Interviewer: The target is the bacterial 3-deoxy-D-manno-octulosonate 8-phosphate phosphatase KdsC: MINRASASALRLLALDVDGVLTDGRLYYGNNGEELKAFNIKDGLGLKLLQRAGISVAIITGRRSQIVERRAAELGIAHVIQGREDKRIALEELCAGLGLSLAQCAYMGDDLPDLGALRAAAIGLAPADAVEAVAAAADWQSRYPGGEGCVREACEQLLHAMDRRRAVEADYQ

The starting minibinder is: RIEVRFHNIDPEELESFQEYQRKMLRKIREASDDSLSEEEAAARLRRNLALAAENMRVNFELSVVD

Modelled complex:
């Protein structure tokens, strides 16, 4: 269960991409092609969270136009690529937004995420996060990366904020 | 030591805030490698608690005691 006091302070969810929004597989073609597979249910979860007034950010160590395209589709204004120093990137993002880390959640799956996940008020992990990350997380999804873990995290955050019914009302 | 008292709060909300209080204080101290004075840690904790308390309409008092 995500703590209600933590969720009530929440203003920002930051996410890794590979292994969180995706299953962690890399798809390369011989002519420089790259593919990523996203879960469509994660997308709606992130839109619902933003409707509840929570900003969403992506912080990834890789660079990809695919990530920019997906973020644009979801209305995600804060896309930070090329940053392996996830904790520092999260701190800089929060400072730029006038937020403290006490107002942030972070979802990550691997060792580069560990510092950010521990620093955020709410640390979130997919089911298949590496052991160190899973142990540090405040909440772990039942689903692996790319398989709906972000959707479940969004629903749990909205539930703890007592905002789930309100944001889902448009689909009644 | 840091003491926090909550006012006009039901038992489930109280437990939630006490858990949040303990977690945030731990994170504050870990981030500073325990170099903060109790007053400095209390100031940061008060700010964090105020964020959550405002949204849940909970009142609290925080003090540093010997």
């Amino acid at each position: 269960m995500i703590n209600r006091a933590s969720a009530s302070a929440l203003r920002l969810l930051a996410l890794d991409v590979d292994g969180v929004l995706t299953d962690g597989r890399l798809y390369y073609g011989n002519n420089g092609e790259e593919l990523k597979a996203f879960n469509i249910k994660d997308g709606l979860g992130l839109k619902l969270l933003q409707r509840a007034g929570i900003s969403v950010a992506i912080i990834t160590g890789r660079r990809s136009q695919i990530v920019e395209r997906r973020a644009a589709e979801l209305g995600i204004a804060h896309v930070i690529q090329g940053r392996e120093d996830k904790r520092i990137a999260l701190e800089e993002l929060c400072a730029g937004l006038g937020l403290s880390l006490a107002q942030c959640a972070y979802m990550g799956d691997d060792l580069p995420d560990l510092g950010a996940l521990r620093a955020a008020a709410i640390g979130l992990a997919p089911a298949d996060a590496v052991e160190a990350v899973a142990a540090a997380a405040d909440w772990q999804s039942r689903y692996p990366g790319g398989e709906g873990c972000v959707r479940e995290a969004c629903e749990q955050l909205l539930h703890a904020m007592d905002r789930r019914r309100a944001v889902e009302a448009d689909y009644q | 030591r840091i003491e926090v008292r909550f006012h006009n709060i039901d038992p489930e909300e109280l437990e939630s805030f006490q858990e949040y209080q303990r977690k945030m204080l731990r994170k504050i101290r870990e981030a500073s490698d325990d170099s903060l004075s109790e007053e400095e840690a209390a100031a940061r904790l008060r700010r964090n608690l105020a964020l959550a308390a405002e949204n849940m309409r909970v009142n609290f008092e925080l003090s540093v005691v010997d």

Every structure and effect here is predicted, and none is measured.

Give me a call on binder M to H at position 24: keep, cut, or indifferent?

Designer: M24, in helix 1, rests against target A121. Indifferent; predicted binding is flat, so the start remains our reference. Histidine adds target A102 while binder K27 loses its packing against target A121, perhaps an even trade.

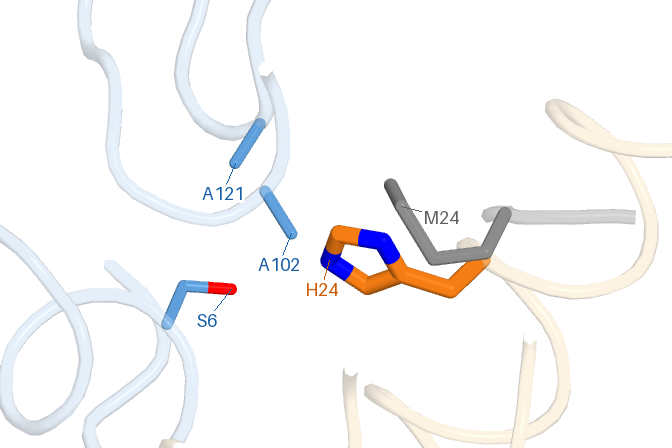
M to H at position 24, old side chain gray and new orange, with target S6, A102 and A121 in blue. Throughout, dashed lines are the polar contacts of just the one model drawn; the text follows the consensus of the predictions, so the two can differ.

Interviewer: Is the effect of Y to F at position 20 positive, negative, or null?

Designer: Y20, in helix 1, lies against target A5 and S6. Positive for predicted affinity; this becomes the reference. Phenylalanine keeps both contacts, and binder M24 gains target A102. Dropping the hydroxyl may suit this alanine-rich patch.

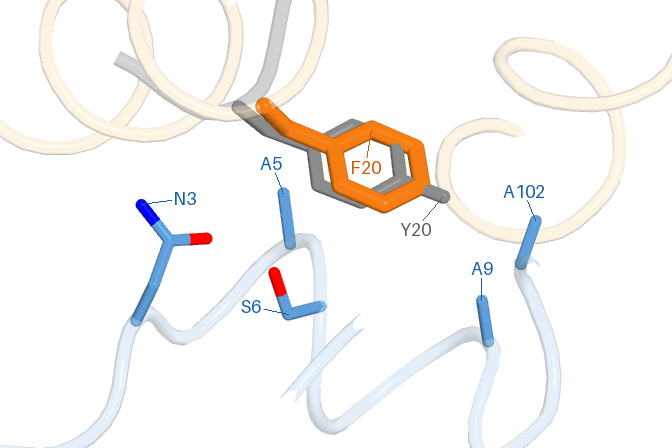
Y to F at position 20, with target A5, S6 and A102.

Interviewer: Does F to S at position 20 make a better binder?

Designer: That ring covers target A5 and S6. No, a far poorer one in the prediction, with no reliable placement. Serine is probably too small and polar to replace it.

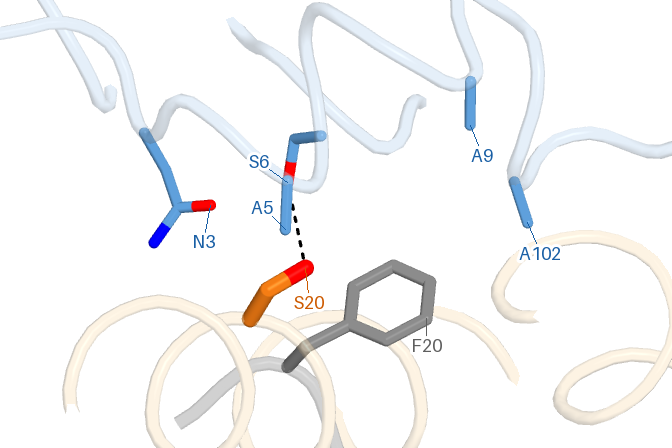
F to S at position 20, with target A5 and S6.

Interviewer: With E to N at position 19, is the binder weaker or stronger?

Designer: E19, in helix 1, hydrogen-bonds to target N3. Weaker, the prediction suggests. Asparagine only grazes N3, probably for lack of reach, and binder M56 loses target R4.

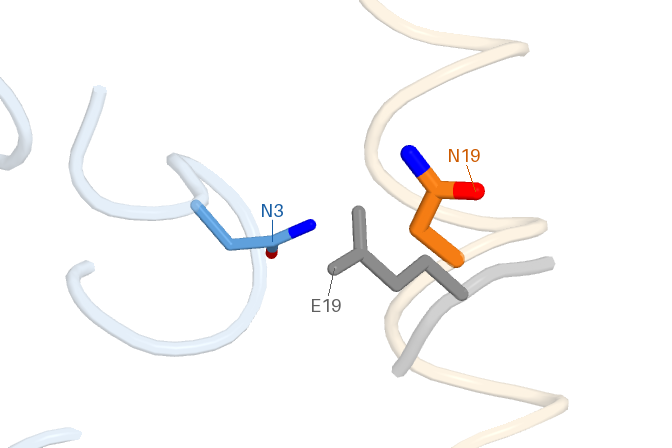
E to N at position 19, with target N3.

Interviewer: M to V at position 56: keep or toss?

Designer: M56, in helix 2, leans on target R4 and S8. Either; modelled binding is about the same, so methionine stays. Valine merely brushes S8, suggesting that this packing contributes little.

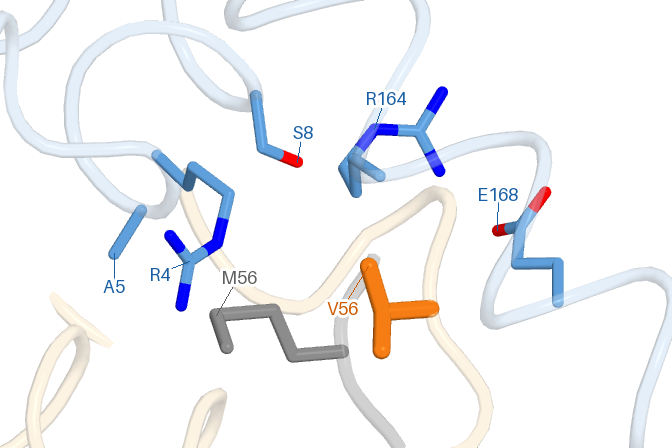
M to V at position 56, with target R4 and S8.

Interviewer: Your call on E to D at position 13, N to P at 55 and M to R at 56?

Designer: E13, in helix 1, grazes target R4; N55, in helix 2, hydrogen-bonds to target S8's backbone; M56 touches both. Keep; predicted binding improves, making this the reference. D13 forms a salt bridge with target R4, P55 skims target S8 and R11, and R56 touches S8 but brings positive charge near R4. The bridge may outweigh that repulsion, though the mutations' effects are mixed together.

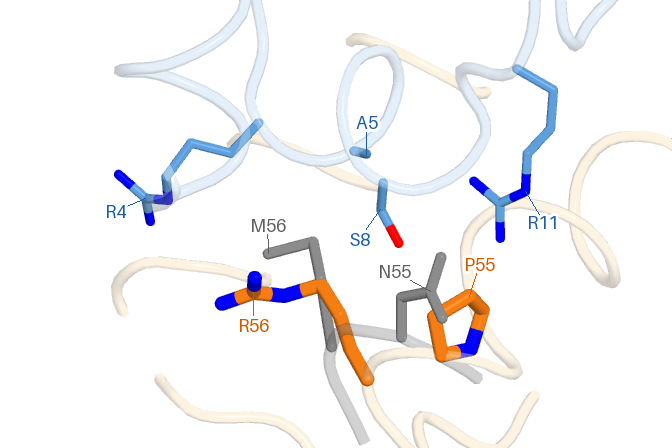
M to R at position 56 and N to P at 55, with target R4, S8 and R11.

Interviewer: E to D at position 12, K to A at 23 and P to L at 55: positive, negative, or null?

Designer: In helix 1, E12 brushes target R4 and K23 forms a salt bridge with target D138; P55 skims target S8 and R11. Strongly negative, as computed, with no dependable pose. Losing the bridge is a plausible but unproven cause.

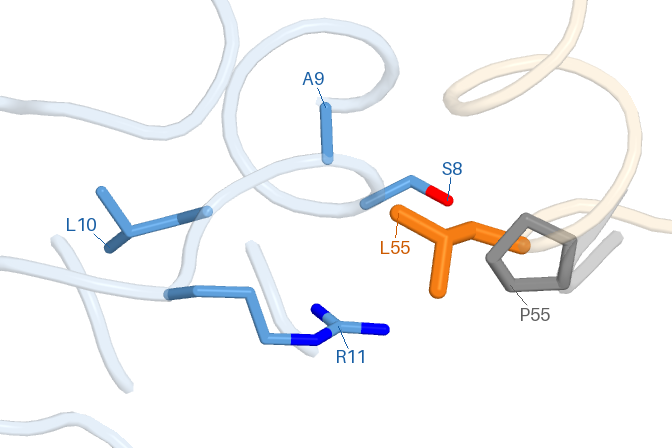
P to L at position 55, overlaid on the reference pose, with target S8 and R11.

Interviewer: Does E to P at position 19 beat the reference?

Designer: E19 holds target N3 by a hydrogen bond. No, it is predicted to bind far more poorly, and its placement is uncertain. Proline cannot make that bond and probably disrupts helix 1.

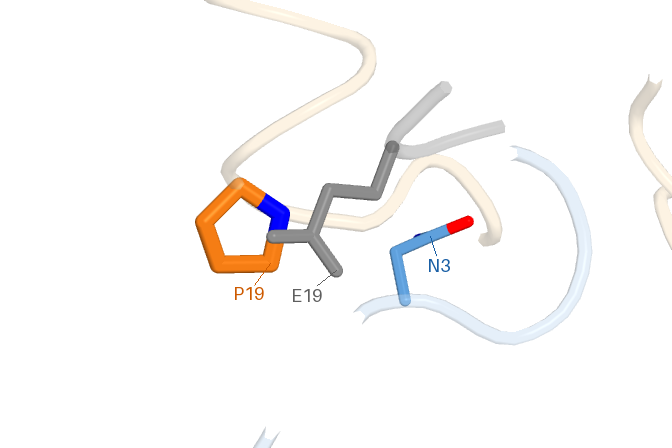
E to P at position 19, overlaid on the reference pose, with target N3.

Interviewer: D to W at position 13, K to G at 23 and K to D at 27: a weaker or stronger partner?

Designer: D13 and K23 pair with target R4 and D138; K27, in helix 1, hydrogen-bonds to the target backbone at R118 and A120. Much weaker, it appears from the prediction, with no convincing pose. Neither salt bridge can survive, and aspartate cannot donate to backbone carbonyls, so all three may contribute.

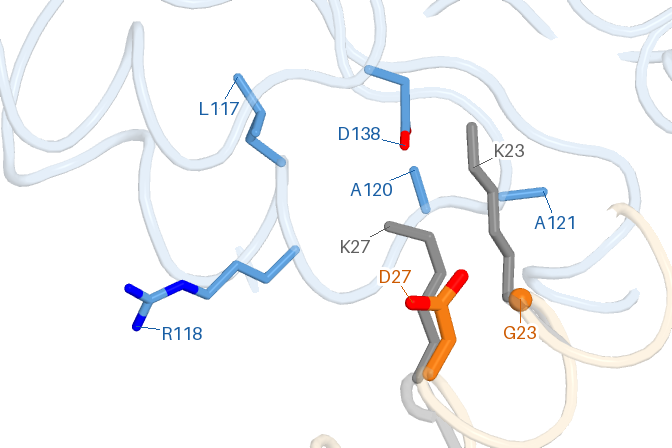
K to D at position 27 and K to G at 23, overlaid on the reference pose, with target R118, A120 and D138.

Interviewer: H to F at position 7, S to A at 16 and F to L at 17: keep or toss?

Designer: H7, in strand 1, has no consistent contact. In helix 1, S16's backbone hydrogen-bonds to target N3 and F17 meets target A5. Toss; expected binding worsens. Those contacts persist, leaving the decline unexplained.

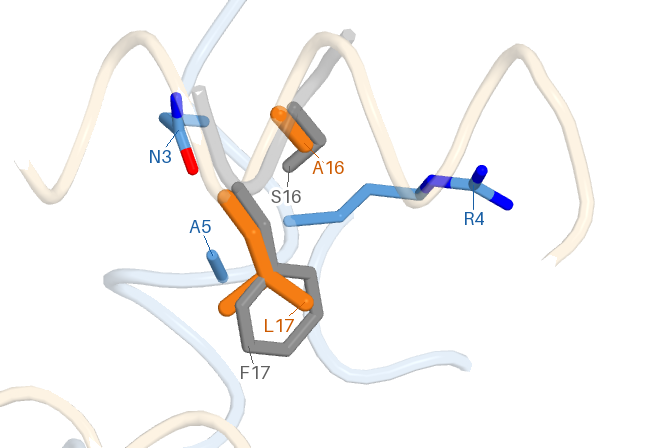
S to A at position 16 and F to L at 17, with target N3 and A5.

Interviewer: Keep, cut, or indifferent on F to L at position 20, K to R at 23 and N to L at 48?

Designer: F20 covers target A5 and S6, K23 pairs with target D138, and N48, in helix 2, touches target A102. Cut; predicted binding worsens sharply. The replacements retain those partners, but binder E19 loses its hydrogen bond to target N3, which may explain part of the drop.

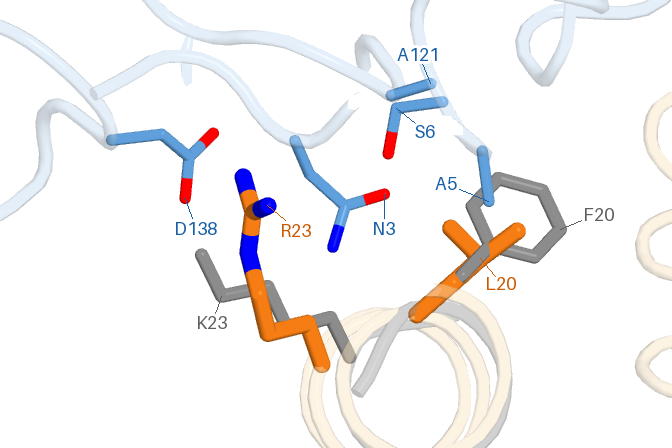
F to L at position 20 and K to R at 23, with target A5, S6 and D138.

Interviewer: Is the effect of E to Q at position 19 positive, negative, or null?

Designer: E19's partner is target N3. Essentially null for computed affinity, so glutamate stays. Glutamine preserves the hydrogen bond; given asparagine's result, length seems to matter more than charge.

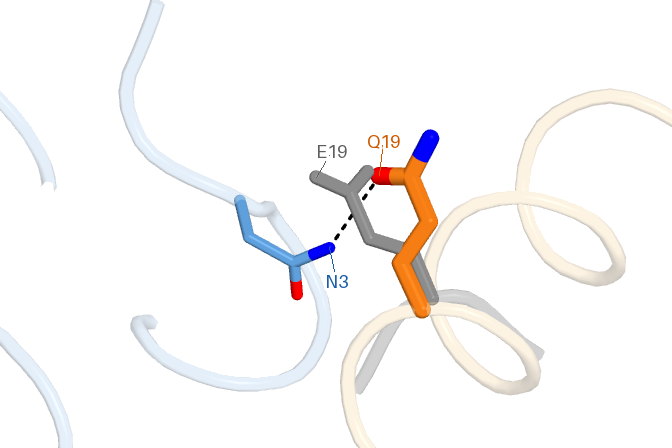
E to Q at position 19, with target N3.

Interviewer: Is the mutant with E to D at position 12, S to G at 16 and P to R at 55 a better binder?

Designer: E12 grazes target R4, S16's backbone bonds to target N3, and P55 brushes target S8 and R11. No, it is modelled as far poorer, without a trustworthy pose. Glycine may loosen helix 1, but the cause isn't isolated.

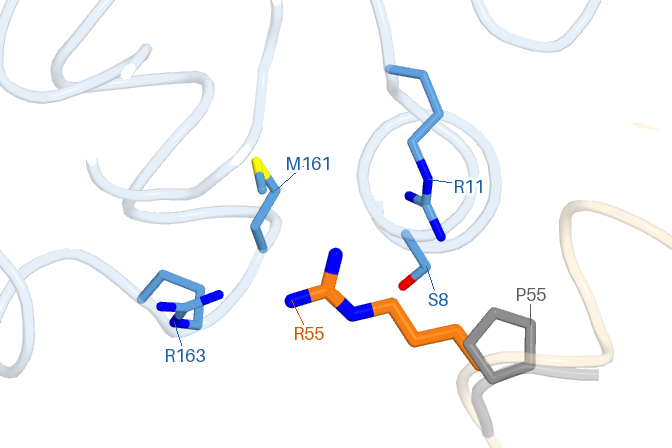
P to R at position 55, with target S8, R11 and R163.

Interviewer: Weaker or stronger with E to Y at position 12, N to R at 48 and A to M at 52?

Designer: E12 skims target R4 and N48 meets target A102. A52, in helix 2, sits against target A5, its backbone hydrogen-bonded to target S8. Far weaker, by prediction, with no settled placement. Larger side chains may crowd this close approach.

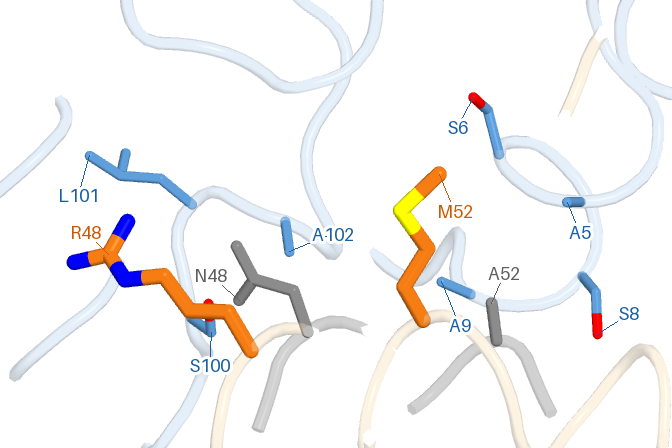
A to M at position 52 and N to R at 48, overlaid on the reference pose, with target A5, S8 and A102.

Interviewer: R to M at position 56: keep or toss?

Designer: R56 touches target S8 and lies near target R4. Keep; predicted binding improves, and this becomes the reference. Methionine retains S8 and probably relieves charge repulsion. The earlier triple mutant's gain thus likely comes from binder D13, P55 or both.

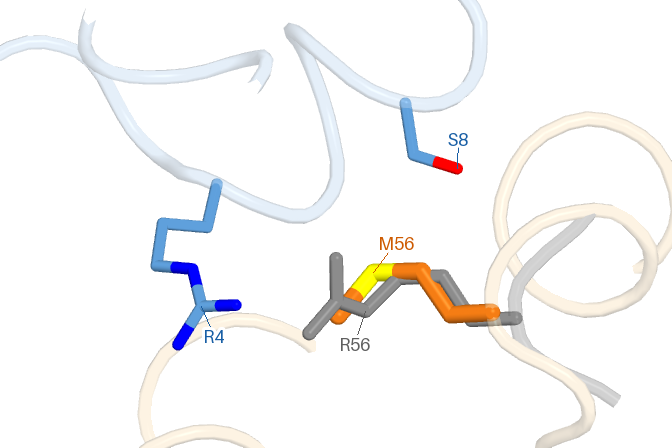
R to M at position 56, with target R4 and S8.

Interviewer: Your call on E to R at position 19, K to V at 27 and N to I at 48?

Designer: All three hydrogen-bond to the target: E19 to N3, K27 to the R118 and A120 backbone, and N48 now to S100. Cut; modelled binding worsens greatly, and no credible pose emerges. Valine and isoleucine side chains cannot hydrogen-bond, which may contribute.

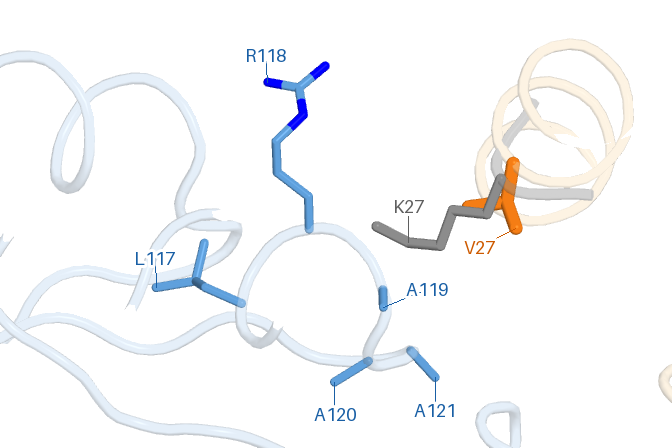
K to V at position 27, overlaid on the reference pose, with target R118, A120 and A121.

Interviewer: On this reference, is M to H at position 24 positive, negative, or null?

Designer: M24 now lies against target A102 and A121. About null for predicted affinity; methionine stays. Histidine keeps both contacts, apparently filling the space adequately, although binder N48 loses its bond to target S100.

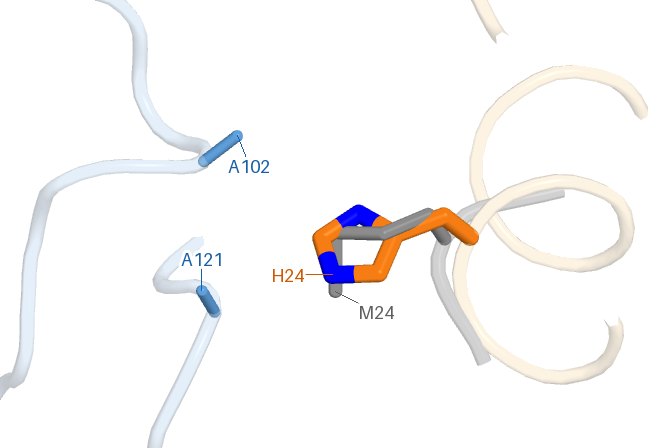
M to H at position 24, with target A102 and A121.

Interviewer: Does L to Q at position 51 give a better binder?

Designer: L51, in helix 2, rests on target Q103. No, they're predicted to be on par, so leucine stays. Glutamine keeps that packing and hydrogen-bonds to target S100 and Q103, perhaps just repaying the cost of shedding water.

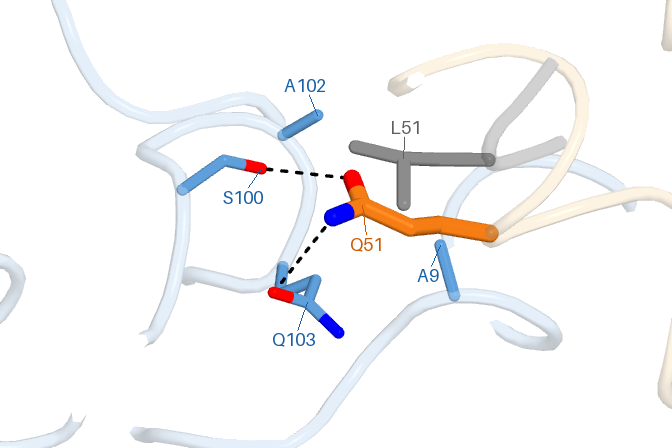
L to Q at position 51, with target S100 and Q103.

Interviewer: Which design comes out best?

Designer: The one carrying E to D at position 13, Y to F at 20 and N to P at 55. It is predicted to bind far better than the start, with a confidently modelled interface: RIEVRFHNIDPEDLESFQEFQRKMLRKIREASDDSLSEEEAAARLRRNLALAAEPMRVNFELSVVD

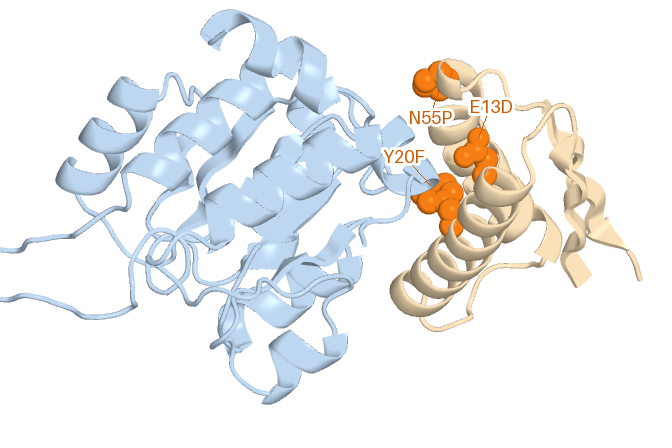
The final complex, target pale blue and binder pale orange, with side chains that differ from the start as orange spheres.

Interviewer: What does this target want from a binder?

Designer: The predictions favor a nonpolar centre: binder F20 over target A5 and S6, with F17 and a small A52 also against A5. Around it they favor polar partners: binder D13 for target R4, K23 for target D138, K27 for the target backbone at R118 and A120, and glutamate or glutamine at 19 to reach target N3. Support for positions 13, 17, 23, 27 and 52 comes only from contacts and combined mutations.

Binder position 24 tolerates histidine, 51 glutamine and 56 valine. The predictions argue against serine at 20, a shorter side chain or proline at 19, and positive charge at 56 beside target R4.